Interviewer: What makes this site a chemical problem?

Designer: It is greasy but not uniformly so. The target, a SAM-dependent methyltransferase from Adineta ricciae (possibly one domain of it), offers Leu65, Trp142, Trp146, Ile117 and Tyr196, interrupted by lysines and by backbone that wants hydrogen bonds. A binder must cover the grease without leaving polar groups unsatisfied. Everything here, shapes and verdicts alike, comes from structure prediction; nothing is measured.

Interviewer: These are the two starting chains, each numbered straight along its own sequence.
Target: MNLSKHCCSAFAEPGEERQAFQAQGHQDYDNFLKYRAEEVHLGGVLILAHCCVNEQGSTGCDQALHLVYKCAQSFLAPEELLEFNYSTYLNSYAECIDPDLLARHSFQLIKAGFARIASPLYAKYRDGKLTLDEFAHAKSEWIRSWSESSLEQALKTTGLRSNENTEQVLNQIWTRYEEEVREKPGEYDDCTFCTYMALKKI
Starting nanobody: QVQLVESGGGLVQAGGSLRLSCAASRSTFFIFLMGWYRQAPGKQRELVADIFFFGSTNYADSVKGRFTIARDNAKNTAYLQMNSLKPEDTAVYYCNAILFGLFLRQLWGQGTQVTVSS

Co-folded model of the target and the binder:
Amino acid sequence: MNLSKHCCSAFAEPGEERQAFQAQGHQDYDNFLKYRAEEVHLGGVLILAHCCVNEQGSTGCDQALHLVYKCAQSFLAPEELLEFNYSTYLNSYAECIDPDLLARHSFQLIKAGFARIASPLYAKYRDGKLTLDEFAHAKSEWIRSWSESSLEQALKTTGLRSNENTEQVLNQIWTRYEEEVREKPGEYDDCTFCTYMALKKI
Amino acid sequence: QVQLVESGGGLVQAGGSLRLSCAASRSTFFIFLMGWYRQAPGKQRELVADIFFFGSTNYADSVKGRFTIARDNAKNTAYLQMNSLKPEDTAVYYCNAILFGLFLRQLWGQGTQVTVSS
Repeated sequence: MNLSKHCCSAFAEPGEERQAFQAQGHQDYDNFLKYRAEEVHLGGVLILAHCCVNEQGSTGCDQALHLVYKCAQSFLAPEELLEFNYSTYLNSYAECIDPDLLARHSFQLIKAGFARIASPLYAKYRDGKLTLDEFAHAKSEWIRSWSESSLEQALKTTGLRSNENTEQVLNQIWTRYEEEVREKPGEYDDCTFCTYMALKKI
Repeated sequence: QVQLVESGGGLVQAGGSLRLSCAASRSTFFIFLMGWYRQAPGKQRELVADIFFFGSTNYADSVKGRFTIARDNAKNTAYLQMNSLKPEDTAVYYCNAILFGLFLRQLWGQGTQVTVSS
């Protein structure tokens, strides 16, 4: 499955691409619960945590994800860019705790919550414990660690580059990312939204 | 990348105590949840205890009152104090961590043998 206008399905416009990613994400979560139900004994407790979007559909790191895509656009061929997407699907809190879905898999919801998990890097920068250069570099390393395998997969799938050229393009992307963060550090007070829950196998 | 470094297992007589520790090395990630699962031969892996970043804990019924989990957020380290150990506590204990960054990652330690002799 491909996204024609972004690397993250949370930013897909309404239409066939968005619907396809949402349907896959719902199916993956359904299968995940099915397998967990097979692994947990009757009366057992399962603790889950999932990334999610908030009520506005925000990931909490929207600016970081937009910047990754912008940087990829600057260096990837159109065919490579089309193949670049994250495999992770972000359900809402309500979708994660859907009582009908949980009951279908013989789970009873004991408790659930929604959390905003702020990045420690921005707090350190704000508090003067990181310089601007250290912060921008750390943010680049952070995003690289989550993104590079998806970029490598896209580059390998299209087969347009040698291994050396692949490494060069990736380094160009992350260098550009770091430069952009350095220019606007306040835009990268990233967070992650989390749904957490305790389930009982019934 | 991030690795979980486990320590503290071993052989102990029934009624004794052990303390397991698990540290996330080189972590620049937020560690939302840390804990231990255990697996005895021929049995499924089961939750022992875990602890959220904000201090809330969960325990298996079989260890309540005997085991205590705590974490040091500054060191990204969790500790499992295991008291009044019984032969049925014999298992491989696996540290587990849930990391948040751009998305979520679940990490497992390589496991620590705990053997409780009668």
How does the nanobody sit?

Designer: CDR3 carries Leu102 and Phe103 to the target's Trp146 region, while Phe32 in CDR1 and Phe52 and Phe54 in CDR2 meet Tyr196. That is the first running best.

Interviewer: The first variant combines F30Y, D50R and S56L. What is at stake?

Designer: Phe30, in CDR1, packs against the target's Ile117. In CDR2, Asp50 and Ser56 only graze Ile47 and Lys111. The variant comes out behind in the prediction, so the running best stands. No reliable docking emerges, so there are no new contacts to read; Tyr30's added hydroxyl may suit greasy Ile117 less well.

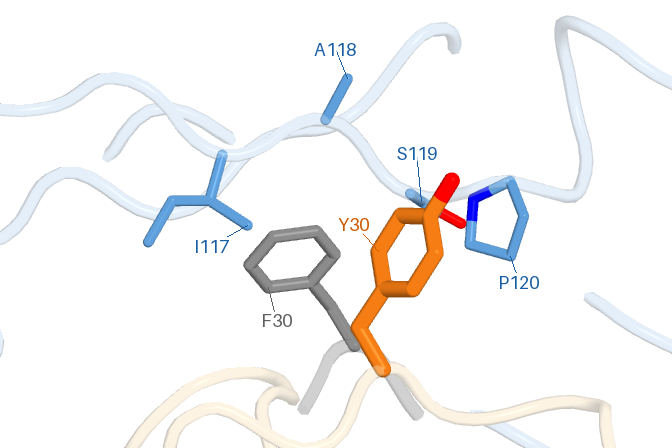
F30Y near the target's Ile117 and Pro120, with the old side chain gray, the new one orange and the target blue. Here and below, any dashes link polar atoms that lie close in one sampled model; a bond that most other predictions lack is treated as absent in the text.

Interviewer: Next come L33Y, F52N and L102G. What do those residues do?

Designer: Leu33 in CDR1 brushes the target's Ile47, and Phe52 packs on Tyr196. Leu102 reaches furthest, touching Cys61, Leu65, Tyr86, Trp142, Ile143 and Trp146. The result is a large predicted loss, and nothing is kept. The model finds no dependable pose. Glycine has no side chain to fill Leu102's place, which probably hurts, though the three mutations are not separated.

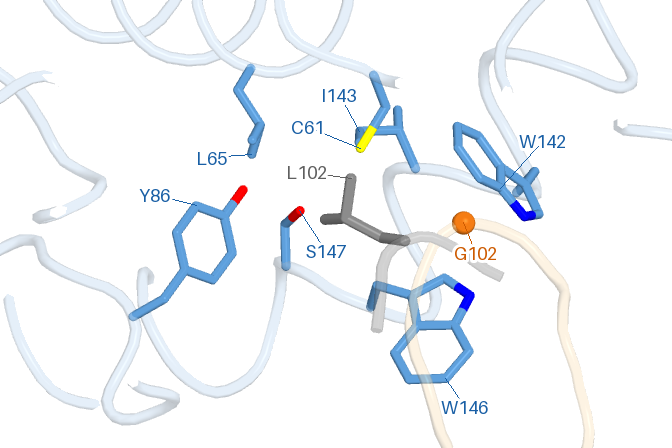
L102G, laid onto the earlier design's pose, beside the target's Leu65, Trp142 and Trp146.

Interviewer: What about L102R, F103G and R105E, all in CDR3?

Designer: Leu102 sits in that same greasy patch, and Phe103 packs on the target's Tyr86, Thr88, Leu90 and Trp146. Arg105 lies on Trp146 and hydrogen-bonds to the backbone of Ser145. This is a far poorer predicted binder, and the running best is unchanged. Again the docking is unresolved. A likely factor is Arg102's charge, which is costly to bury among hydrophobic residues.

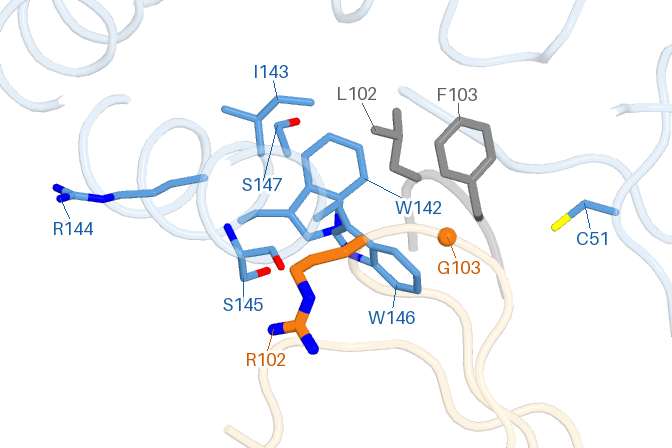
L102R and F103G, laid onto the earlier design's pose, near the target's Trp142, Ser145 and Trp146.

Interviewer: F30L, G101D and L102I look gentler, at least in part. How do they fare?

Designer: Phe30 touches the target's Ile117, Gly101 makes a backbone hydrogen bond to Thr192, and Leu102 fills the Trp142–Trp146 patch. Predicted binding drops sharply, and all three mutations are dropped. With no trustworthy pose, the cause stays open; Asp101 adds bulk and charge where glycine had neither, a plausible source of trouble.

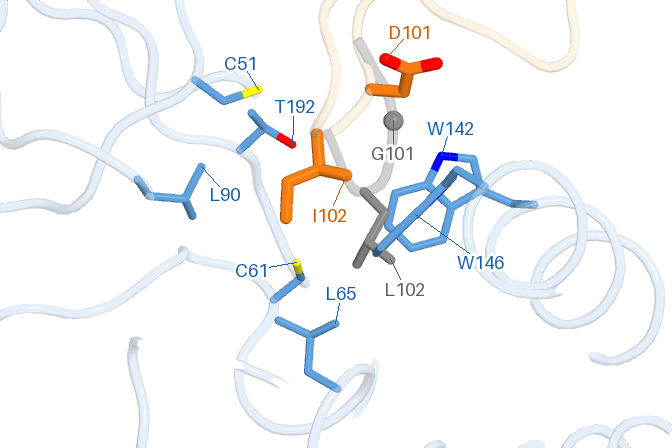
L102I and G101D near the target's Leu65, Trp146 and Thr192.

Interviewer: F52N returns, now with F100L and L104F. What do they replace?

Designer: Phe52 packs on the target's Tyr196. In CDR3, Phe100 covers Cys51, Ile117, Thr192 and Cys194, while Leu104 rests on Ala49 and His50. This variant is a better predicted binder and becomes the running best, with all three mutations carried forward.

Asn52 now barely reaches Tyr196, Leu100 keeps Cys51 and Cys194, and Phe104 keeps His50. Nearby, Phe29 gains Ser145, and Phe54 trades Tyr196 for Ala115. These contacts don't explain the gain, since several are lost. Leu100's smaller size may ease the fit.

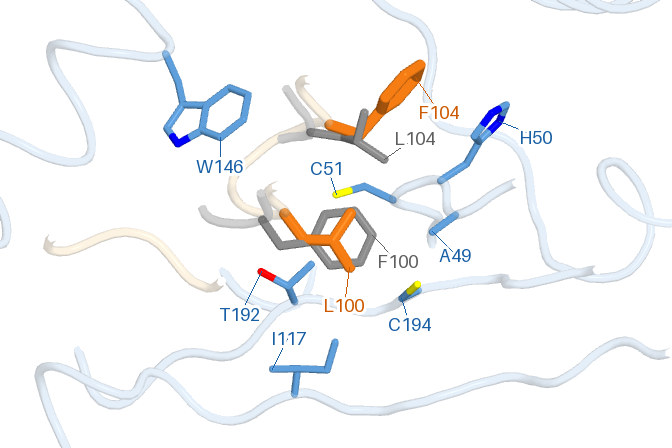
F100L and L104F around the target's His50, Cys51 and Cys194.

Interviewer: On that background, what happens with F32L, N58F and F104L?

Designer: Phe32 packs on the target's Ala49, Ile117, Cys194 and Tyr196. Asn58, in CDR2, touches Ile47 and hydrogen-bonds to Lys111; Phe104 sits on His50. The variant is predicted to diminish binding, so none of it is adopted.

Leu32 keeps only Cys194. Phe58 gathers Val45, Ile47 and Ile110 but gives up the Lys111 bond, and Leu104 shifts to Ala49. Leu32's smaller, non-aromatic side chain probably covers too little.

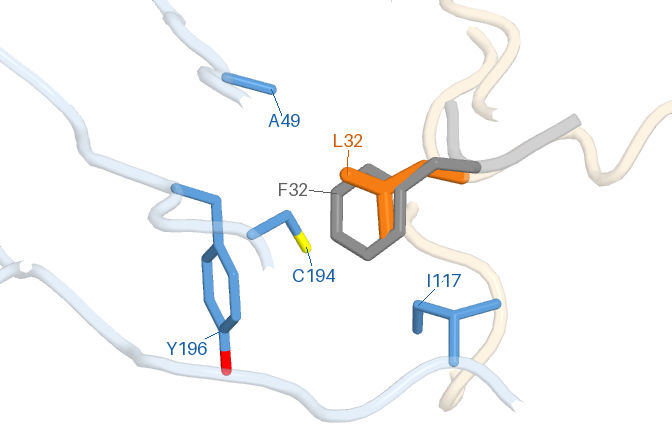
F32L facing the target's Ala49, Ile117, Cys194 and Tyr196.

Interviewer: And T28W, L100F and L102V?

Designer: Thr28 in CDR1 touches the target's Leu121, Leu100 packs on Cys51 and Cys194, and Leu102 still fills its broad patch. This one falls behind in the prediction, leaving the running best in place.

Trp28 adds Pro120 and Ala138, and Phe100 spreads over Ala49, His50, Cys51, Thr192 and Cys194. Val102, however, loses Cys61, Tyr86 and Ile143, and Ser56 loses a hydrogen bond to Lys111. Valine's shorter side chain likely fills the patch less well, so extra contact elsewhere may not compensate.

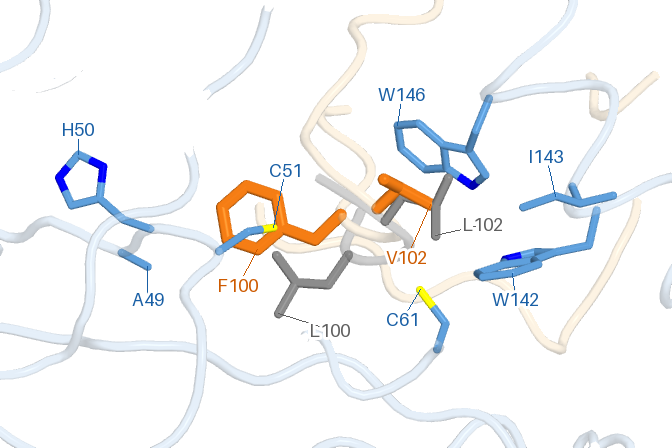
L102V and L100F near the target's Cys51, Ile143 and Trp146.

Interviewer: Now N52Y, F104Q and R105L. What are the old residues contributing?

Designer: Asn52 barely meets the target's Tyr196, Phe104 packs on His50, and Arg105 holds the Ser145 backbone and lies on Trp146. The prediction puts this variant ahead. It becomes the running best, keeping Leu100 and adding all three mutations.

Tyr52 packs on Tyr196, and Phe54 returns there too, leaving Ala115; Phe53 picks up Ile117. Gln104 keeps His50 and adds a side-chain hydrogen bond to the backbone of Cys51. Leu105 only skims Trp146. The new aromatic and polar contacts plausibly outweigh Arg105's lost bond, but their shares can't be separated.

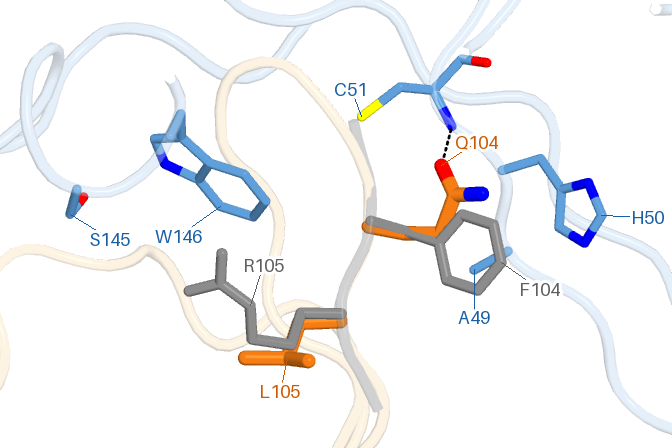
F104Q and R105L near the target's His50, Cys51, Ser145 and Trp146.

Interviewer: Does CDR3 tolerate L102G, F103Y and Q104I?

Designer: Leu102 now covers the target's Leu65, Tyr86, Trp142, Ile143 and Trp146. Phe103 packs beside it, and Gln104 has its bond to Cys51. The variant is far behind in the prediction and is set aside. No pose can be relied on. Ile104 cannot make glutamine's side-chain hydrogen bond, and Gly102 leaves the patch unfilled; either could contribute.

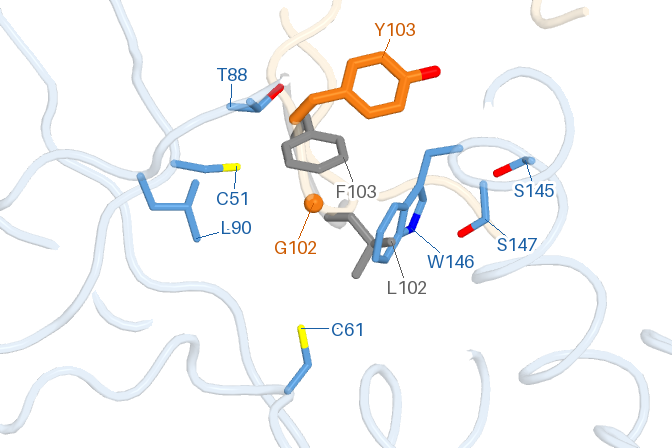
L102G and F103Y near the target's Cys61, Leu90 and Trp146.

Interviewer: F30D, Y52S and L100F bring in a negative charge. What follows?

Designer: Phe30 rests on the target's Ile117, Tyr52 on Tyr196, and Leu100 on Cys51, Thr192 and Cys194. Predicted binding is greatly diminished, and the running best holds.

Asp30 does form a salt bridge with Lys124 and touches Pro120 and Leu121. But Ser52 makes no steady contact, Phe53 and Phe54 lose Ile117 and Tyr196, and Phe100 moves to a surface including Ala118, Pro120 and Trp142. One salt bridge probably cannot repay that lost hydrophobic contact.

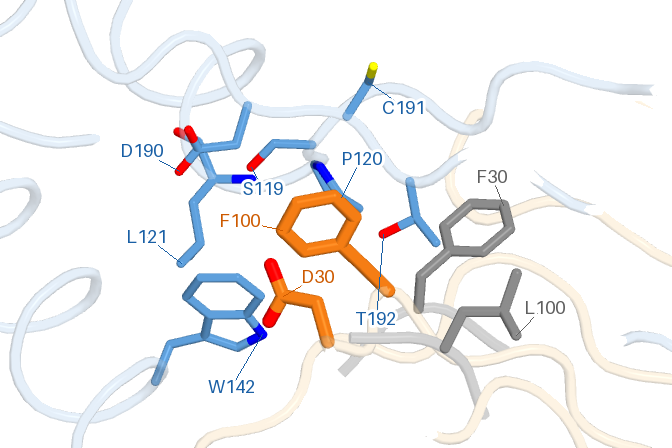
L100F and F30D near the target's Pro120, Leu121, Trp142 and Asp190.

Interviewer: What of F32L, L102R and F103H?

Designer: Phe32 spans the target's Ala49, Ala115, Ile117, Cys194 and Tyr196; Leu102 and Phe103 hold the Trp146 side. It is a much poorer predicted binder, and no mutation is retained. The docking is uncertain. More polar side chains at 102 and 103 likely suit that greasy surface badly.

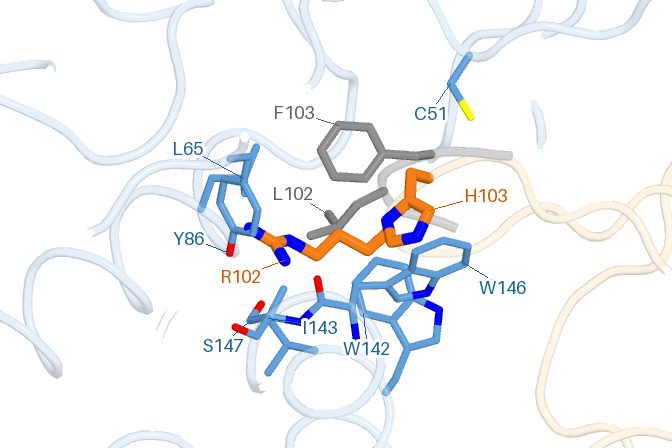
L102R and F103H, laid onto the earlier design's pose, near the target's Leu65, Tyr86 and Trp146.

Interviewer: F32M, F54L and I98A all stay hydrophobic. Is that enough?

Designer: Phe32 has its broad contact, Phe54 packs on the target's Tyr196, and Ile98 in CDR3 touches Ala49. Even so, the predicted loss is large, and the running best remains. Met32 keeps Ala49, Cys194 and Tyr196 but drops Ala115 and Ile117. Leu54 and Ala98 make no steady contact, and Phe53 leaves Ile117. Reduced size and aromaticity are the likely reasons.

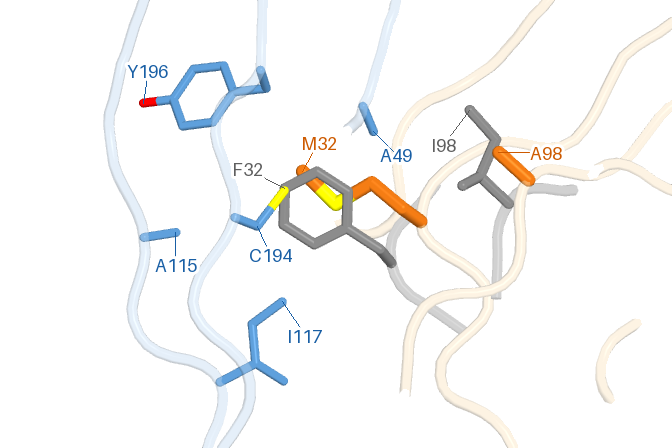
F32M and I98A near the target's Ala49, Ile117 and Tyr196.

Interviewer: Consider T57D, L100G and F103Y.

Designer: Thr57, in CDR2, makes a backbone hydrogen bond to the target's Lys111. Leu100 packs on Cys51, Thr192 and Cys194, and Phe103 on Tyr86, Thr88, Leu90 and Trp146. The variant falls far behind in the prediction and isn't carried on.

The binder docks differently: Asp57 has no steady contact, Gly100 only grazes Ser145 and Trp146, and Tyr103 packs on Cys51 and bonds to Ala49's backbone. Losing Leu100's side chain may loosen the original fit.

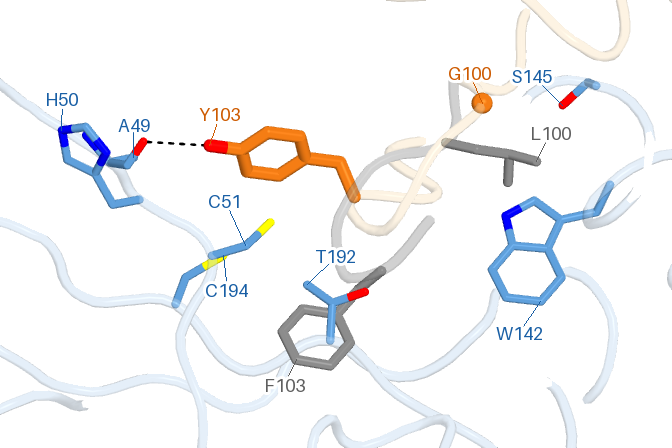
F103Y and L100G, with the old binder laid onto the new pose, near the target's Ala49, Cys51 and Trp142.

Interviewer: Could a larger ring help, as in L102W, with F103T and L105G?

Designer: Leu102 and Phe103 share the target's Trp146 patch, which Leu105 barely meets. Predicted binding falls steeply, and the previous design is kept. The model offers no firm pose. Trp102 may be too bulky, while Thr103 loses an aromatic ring; the mutations aren't tested apart.

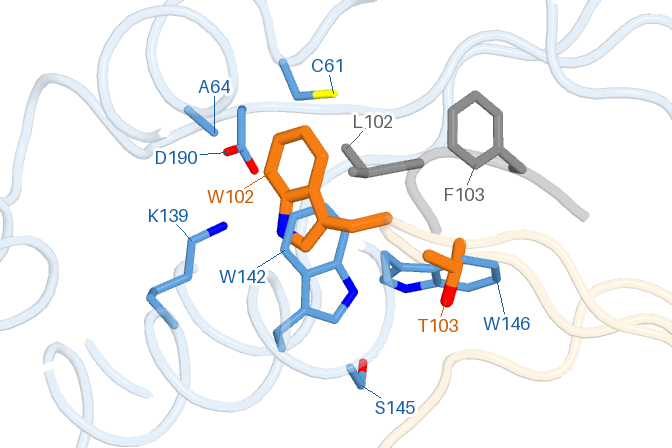
L102W and F103T, laid onto the earlier design's pose, near the target's Cys61, Trp142 and Trp146.

Interviewer: Then F32P, F54Y and L102E?

Designer: Phe32 and Phe54 both pack on the target's Tyr196, and Leu102 occupies its hydrophobic patch. This is another large predicted loss, with nothing taken forward. The placement is unclear, but Glu102's negative charge is likely unwelcome among Leu65, Ile143 and the tryptophans.

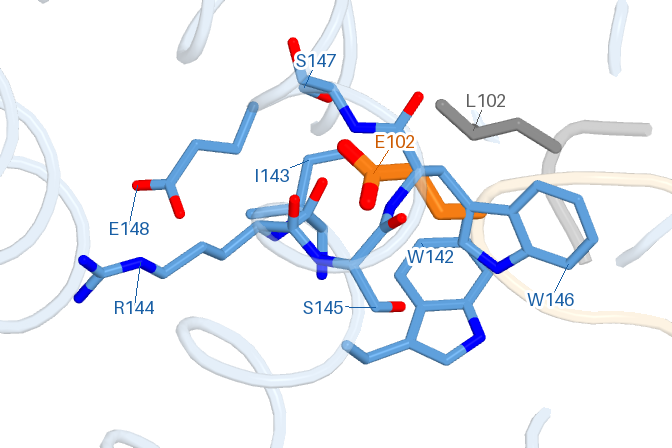
L102E, laid onto the earlier design's pose, near the target's Trp142, Ile143 and Trp146.

Interviewer: F30Q, F32Q and L102M change two phenylalanines at once. What is the result?

Designer: Phe30 meets the target's Ile117, Phe32 spans Ala49 to Tyr196, and Leu102 fills its patch. The variant is predicted to bind far less well, so the running best survives. No settled interface appears. Two polar glutamines probably replace the phenylalanines' greasy contact poorly.

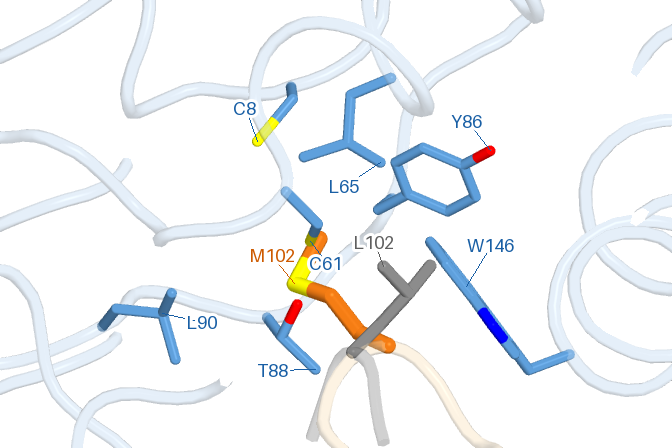
L102M near the target's Leu65, Tyr86 and Trp146.

Interviewer: Finally, F29Y, Q104L and L105E?

Designer: Phe29 in CDR1 packs on the target's Trp142, Ser145 and Trp146. Gln104 touches His50 and bonds to Cys51's backbone; Leu105 skims Trp146. The variant comes out far behind, and its mutations are discarded. Its pose is not dependable. Leu104 cannot replace glutamine's hydrogen bond, one plausible cost among three changes.

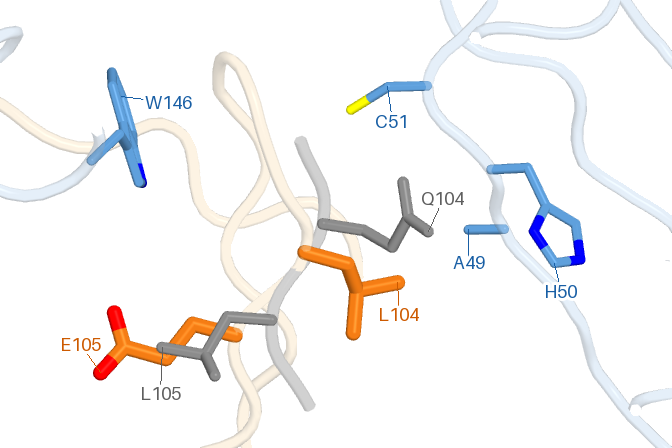
Q104L and L105E near the target's His50, Cys51 and Trp146.

Interviewer: So which design finishes ahead?

Designer: The one carrying F52Y, F100L, L104Q and R105L relative to the start. It is a far better predicted binder than the starting nanobody, and its modelled interface is confident.
Final nanobody: QVQLVESGGGLVQAGGSLRLSCAASRSTFFIFLMGWYRQAPGKQRELVADIYFFGSTNYADSVKGRFTIARDNAKNTAYLQMNSLKPEDTAVYYCNAILLGLFQLQLWGQGTQVTVSS

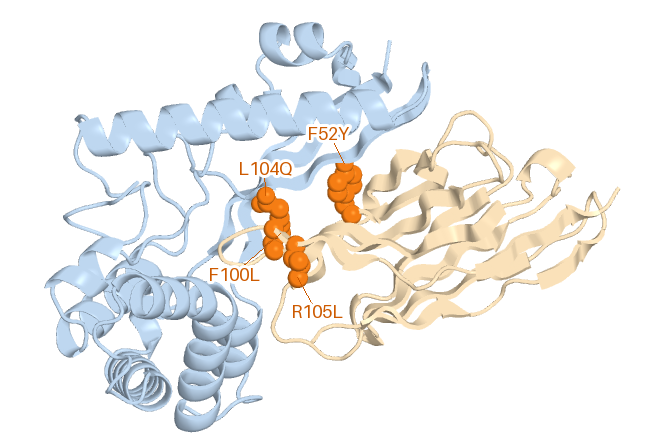
The whole final complex, with the target pale blue, the binder pale orange and the side chains changed from the start as orange spheres.

Interviewer: What does this target want from a binder?

Designer: The predictions favor leucine at 102 and phenylalanine at 103, against the target's Leu65, Tyr86, Leu90, Trp142 and Trp146. Every replacement tried at either position sits in a losing variant, including isoleucine, valine and methionine at 102 and tyrosine at 103, though always alongside other mutations.

Keep Phe30 and Phe32 for Ile117 and the surface towards Tyr196, where smaller or polar substitutes appear only in losses. Phe54 also looks worth keeping, and Tyr52 accompanies a gain there. Leucine suits position 100 in both improved designs; returning to phenylalanine coincides with losses. At 104, glutamine pairs His50 contact with a bond to Cys51's backbone. Leave Gly101 small, so that its backbone can meet Thr192.

Avoid charge at 102, and be wary of glutamate at 105. Don't count on a new salt bridge to Lys124 to make up for lost hydrophobic contact. Because mutations came in groups, these remain preferences to test singly, not rules.